Designing a nanobody against a DUF2158 domain

A tryptophan on one of the target's strands marks this binding site, with other aromatic side chains and several charged loop residues nearby. The target is a DUF2158 domain-containing protein from Micromonosporaceae, possibly one domain of it.

Target: MHQQVQLHPGEVLLVGADASVQFEGARALTFRLIRVDTRSTYDGWLWLEGYVLGPTGVALQRRRIFVRREGLRPAL

Starting nanobody: QVQLVESGGGLVQAGGSLRLSCGASGTISSFGEVGWYRQASGKQRELVASIPNEGPPFYADSVKGRFTISRDNAKNTVYLQMNSLKPEDTAVYYCKATRYPPRSSLSYWGQGTQVTVSS

Every structure here is computed, and each effect reflects a model's rating of the interface rather than a measurement. Numbering is sequential along each chain, not by antibody convention. Each variant alters the nanobody and is compared with the incumbent, the best design so far.

Variant 1. What does F to T at position 58, in CDR2, do? Result: Predicted binding is weaker. F58 lies against target Q22 and R27, whereas the variant has no reliable placement. Threonine is probably too small to replace the ring's broad surface.

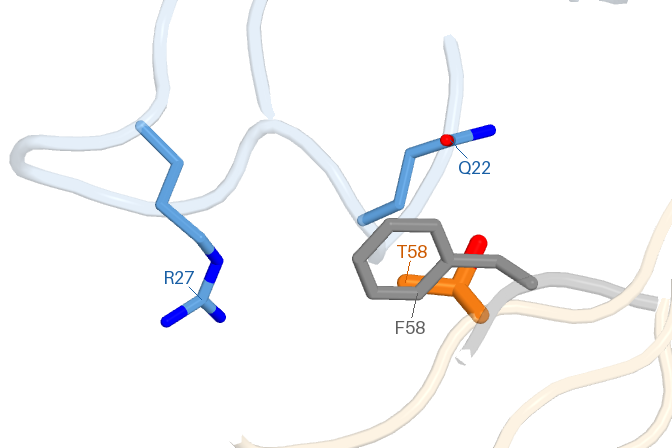
F to T at position 58 beside target Q22 and R27, with the old side chain gray, the new one orange and target residues blue. These views use one predicted model apiece and draw its polar contacts as dashes; only those that persist from model to model count as bonds in the text.

Variant 2. What about E to D at position 33, in CDR1, with F to Q at position 58? Result: Predicted affinity falls sharply. E33 hydrogen-bonds to target S20 and the V21 backbone while resting against W45. Aspartate may not reach as far, but the F58 ring is also gone, and the uncertain pose cannot separate the two.

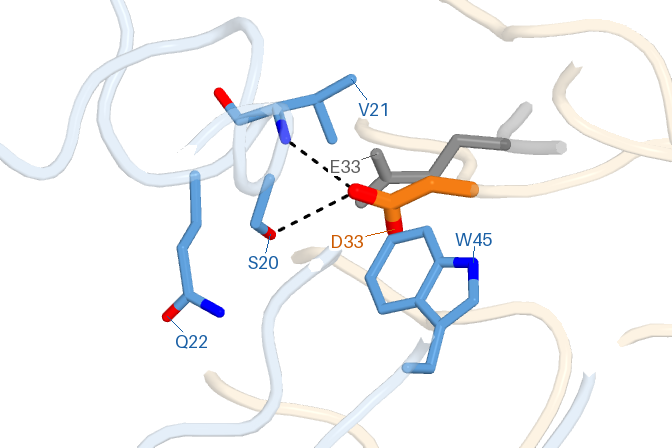
E to D at position 33 near target S20, V21 and W45.

Variant 3. How does R to E at position 103, in CDR3, fare? Result: The change is expected to hurt. R103 only grazes target H2 and E70, yet the variant cannot be placed with confidence. Repulsion from target E70 is one possible reason.

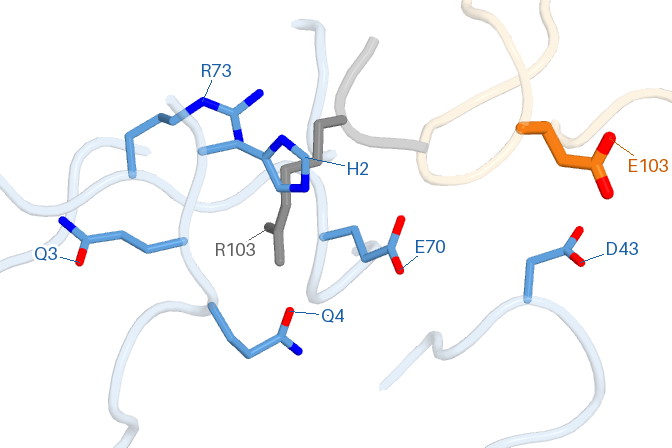
R to E at position 103, overlaid on the earlier pose, near target H2 and E70.

Variant 4. What follows from E to H at position 54, in CDR2, with R to Y at position 103? Result: Predicted binding is stronger, and this becomes the incumbent. H54 gives up glutamate's hydrogen bond to target T41 but stays against Y42, while Y103 settles against target H2. Added ring packing may help, as may removing an acid near target D43; neither change is tested alone.

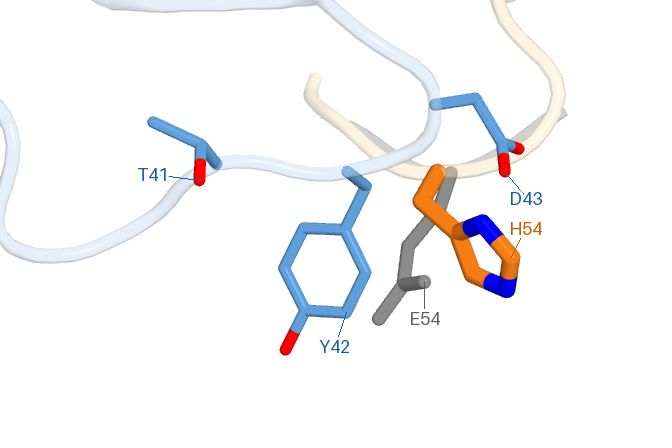
E to H at position 54 near target T41, Y42 and D43.

Variant 5. What does P to D at position 56, in CDR2, do? Result: This is expected to be a much weaker binder. P56 nestles against target W47 and F66, and no dependable pose emerges with aspartate. A charge likely suits those aromatic rings poorly.

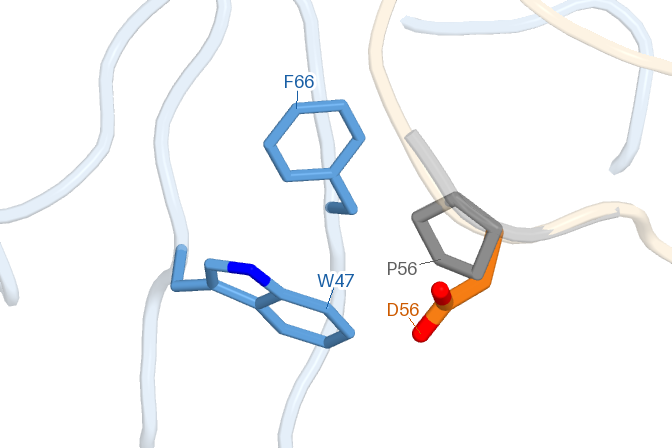
P to D at position 56, overlaid on the earlier pose, beside target W47 and F66.

Variant 6. What about S to E at position 50, in CDR2, with F to P at position 58? Result: Predicted binding is far weaker, and the placement is uncertain. S50 brushes target V21 and Q22, where glutamate may be cramped. Proline also removes the ring covering target Q22 and R27, so either change could be responsible.

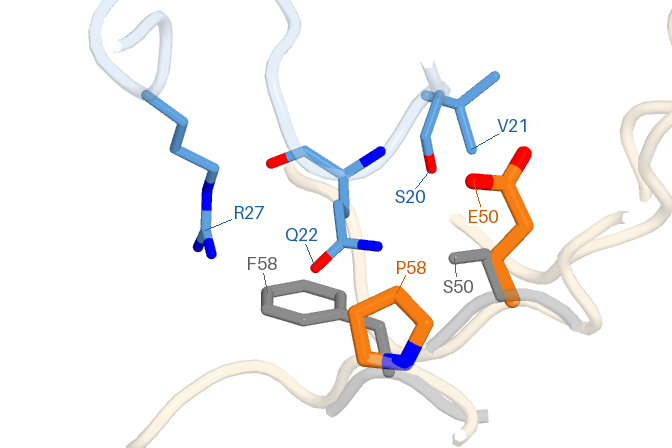
S to E at position 50 and F to P at position 58, overlaid on the earlier pose, near target V21, Q22 and R27.

Variant 7. How does T to V at position 98, in CDR3, fare? Result: Predicted affinity rises, and the change is kept. Both side chains only skim target V21, though the nanobody's framework L47 gains contact with target Q22. A methyl in place of a hydroxyl may suit the nonpolar neighbour, but the contacts explain little.

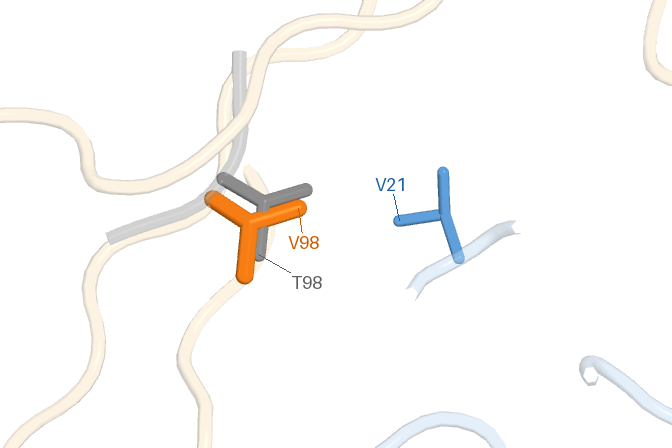
T to V at position 98 beside target V21.

Variant 8. What happens with P to Y at position 56? Result: The change is expected to hurt greatly. Tyrosine still meets target W47 and F66 and reaches S40, but the nanobody shifts and its F58 loses target R27. Together with the aspartate variant, this suggests that the spot suits proline's compact, rigid, nonpolar ring.

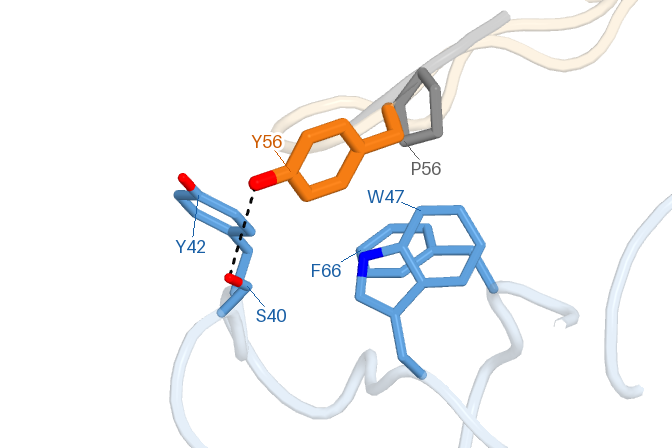
P to Y at position 56 near target S40, W47 and F66.

Variant 9. What about E to F at position 33 with F to H at position 58? Result: Predicted affinity drops steeply, with no trustworthy pose. Phenylalanine cannot make E33's hydrogen bonds to target S20 and V21, and histidine offers target Q22 and R27 a smaller, more polar ring. Both may contribute.

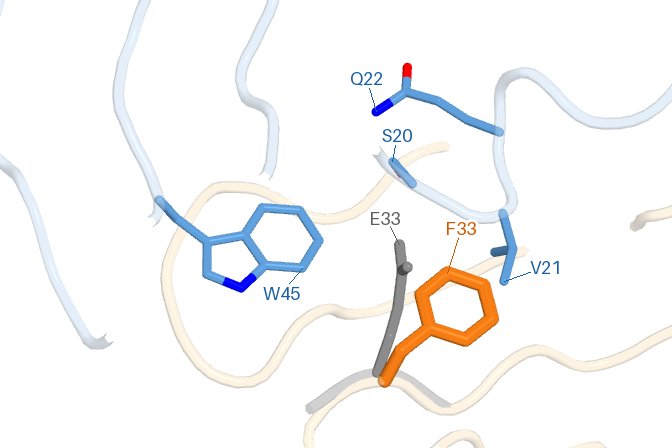
E to F at position 33, overlaid on the earlier pose, near target S20, V21 and W45.

Variant 10. What comes of Y to W at position 100 with S to R at position 105, both in CDR3? Result: Predicted binding is about the same, so the incumbent stays. W100 keeps tyrosine's contacts with target W45 and R68 but loses D18. R105 trades serine's hydrogen bond to target D18 for a salt bridge with E24. Gains and losses may cancel.

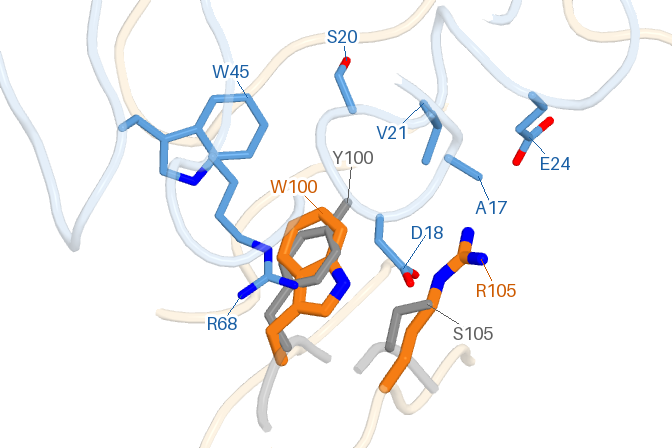
Y to W at position 100 and S to R at position 105 near target D18, E24, W45 and R68.

Variant 11. What about F to L at position 31, in CDR1, with S to K at position 105? Result: This is expected to be a stronger binder, and both changes carry forward. Position 31 has no lasting target contact before or after, and K105 loses serine's bond to target D18. The nanobody's S50 and V98 close onto target V21 while its L47 leaves Q22. That tighter fit may matter, but neither change can be credited alone.

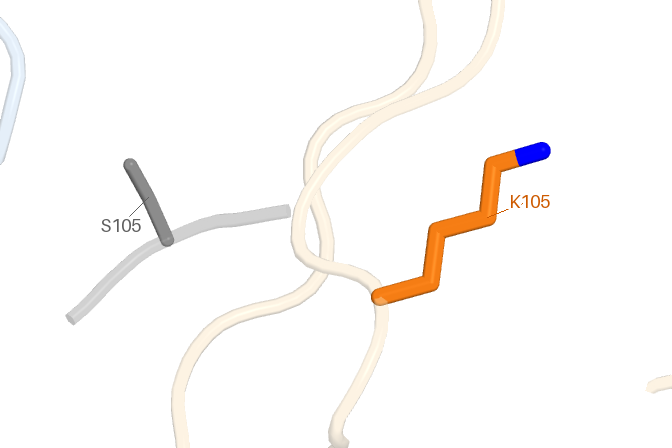
S to K at position 105, with the old binder overlaid on the new pose and no target residue close enough to draw.

Variant 12. How does S to D at position 50 with P to G at position 56 fare? Result: Predicted binding is much weaker, and the model finds no convincing arrangement. Aspartate brings charge where S50 now rests on target V21, while glycine removes the ring against target W47 and F66. Either could undo the nonpolar packing.

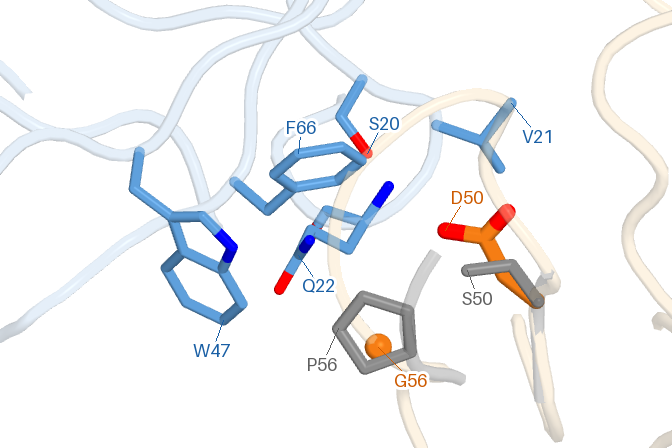
S to D at position 50 and P to G at position 56, overlaid on the earlier pose, near target V21, W47 and F66.

Variant 13. What does H to W at position 54 with F to H at position 58 do? Result: Predicted affinity falls a long way, and the pose is unresolved. In the incumbent, H54 now hydrogen-bonds to target D43. Bulky tryptophan may spoil that bond, while histidine may weaken the packing on target Q22 and R27.

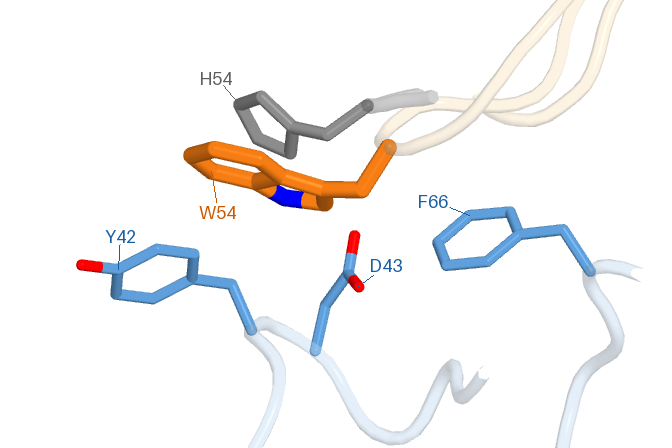
H to W at position 54, overlaid on the earlier pose, near target Y42 and D43.

Variant 14. What about S to F at position 50 with G to L at position 55, in CDR2? Result: The pair is expected to hurt badly, leaving no credible placement. S50 sits against target V21, and G55 just brushes target F66. Larger side chains may crowd either spot, and the loop may need glycine's flexibility.

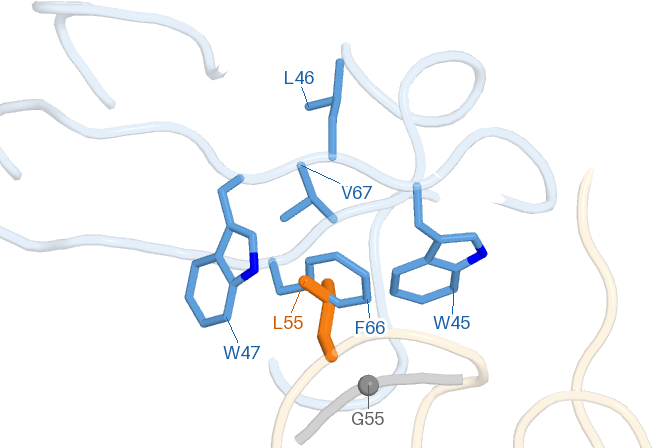
G to L at position 55, overlaid on the earlier pose, near target W45, W47 and F66.

Variant 15. What does Y to W at position 100 do alone? Result: Predicted binding is stronger, giving a new incumbent. W100 stays against target D18 and R68 but leaves W45. The nanobody also loses K96's salt bridge to target E24 and V98's packing on V21, so the contacts do not explain the gain. The larger ring may suit arginine, though variant 10 suggests that any benefit depends on the accompanying residues.

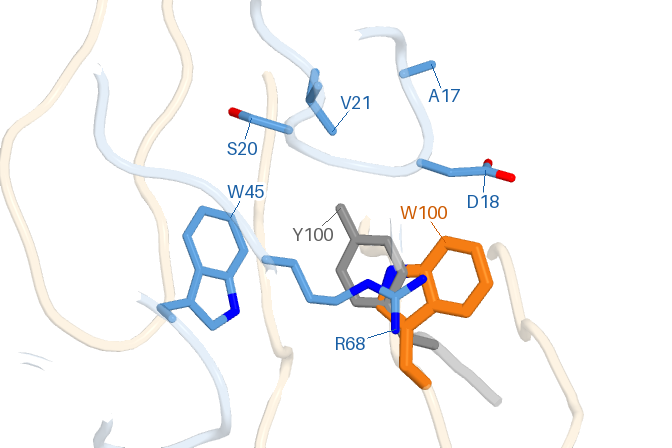
Y to W at position 100 near target D18, W45 and R68.

Variant 16. How does H to N at position 54 with F to H at position 58 fare? Result: Predicted affinity falls. N54 keeps the bond to target D43 and touches Y42, while H58 hydrogen-bonds to target Q22 but loses R27. The nanobody's K96 regains target E24, and its S50 leaves V21. The added polar contacts apparently do not repay the lost packing.

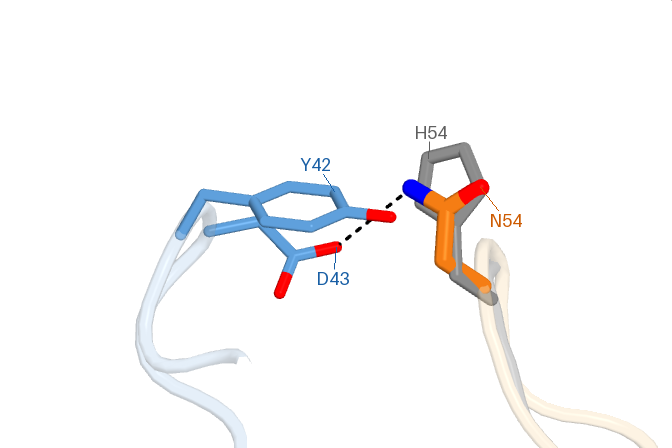
H to N at position 54 near target Y42 and D43.

Variant 17. What about S to G at position 50 with W to S at position 100? Result: This is expected to be a weaker binder. Neither smaller residue holds onto the target, giving up V21 at position 50, and D18 and R68 at position 100. The nanobody's F58 moves from target R27 to V21, and its K105 loses a salt bridge that the incumbent makes with target D18. New contacts, from nanobody E33 to target R68 and nanobody P101 to target G44, seem not to compensate.

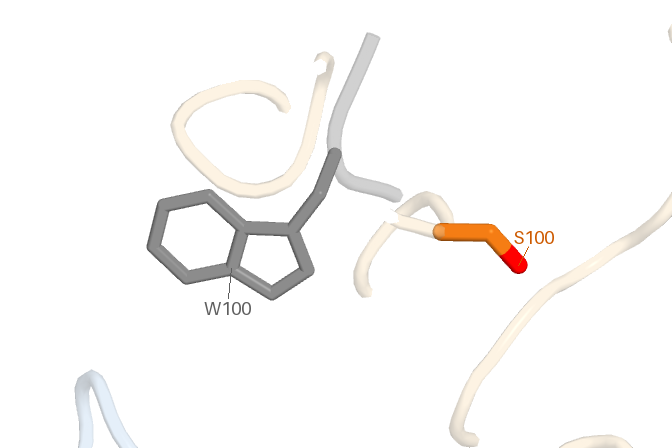
W to S at position 100, with the old binder overlaid on the new pose and no target residue close enough to draw.

The best design is variant 15, with a confidently modelled interface and far stronger predicted binding than the start. It carries L31, H54, V98, W100, Y103 and K105.

Final nanobody: QVQLVESGGGLVQAGGSLRLSCGASGTISSLGEVGWYRQASGKQRELVASIPNHGPPFYADSVKGRFTISRDNAKNTVYLQMNSLKPEDTAVYYCKAVRWPPYSKLSYWGQGTQVTVSS

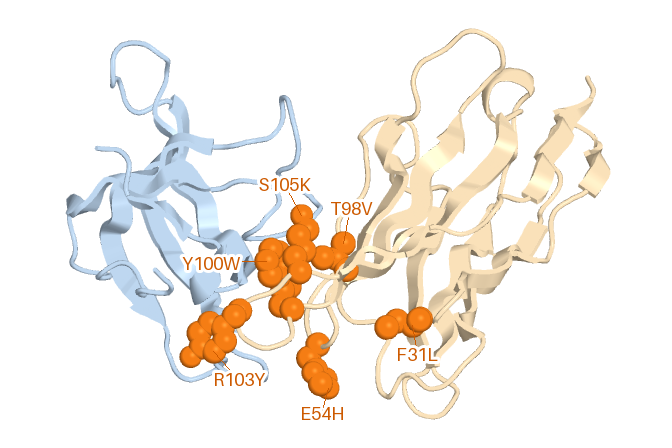
The final complex, with the target pale blue, the binder pale orange and side chains that differ from the start as orange spheres.

The predictions favor keeping the nanobody's P56 against target W47 and F66, and its aromatic F58 across target Q22 and R27. They also favor glutamate at 33 for target S20 and V21, and a small serine at 50, though these positions change only in pairs. The nanobody's P52 on target W45 and F66, and its Y37 bonded to target E24, belong to the interface but remain untested.

Around that core, the predictions favor nonpolar valine at 98 and a large ring at 100 against target D18 and R68. The best design also offers a hydrogen-bonding histidine at 54 to target D43, a ring at 103 to target H2, and a positive charge at 105 to target D18, each introduced alongside another change. The predictions argue against charge or bulk at 56, losing phenylalanine at 58, an acid at 103 and, less certainly, charge or bulk at 50.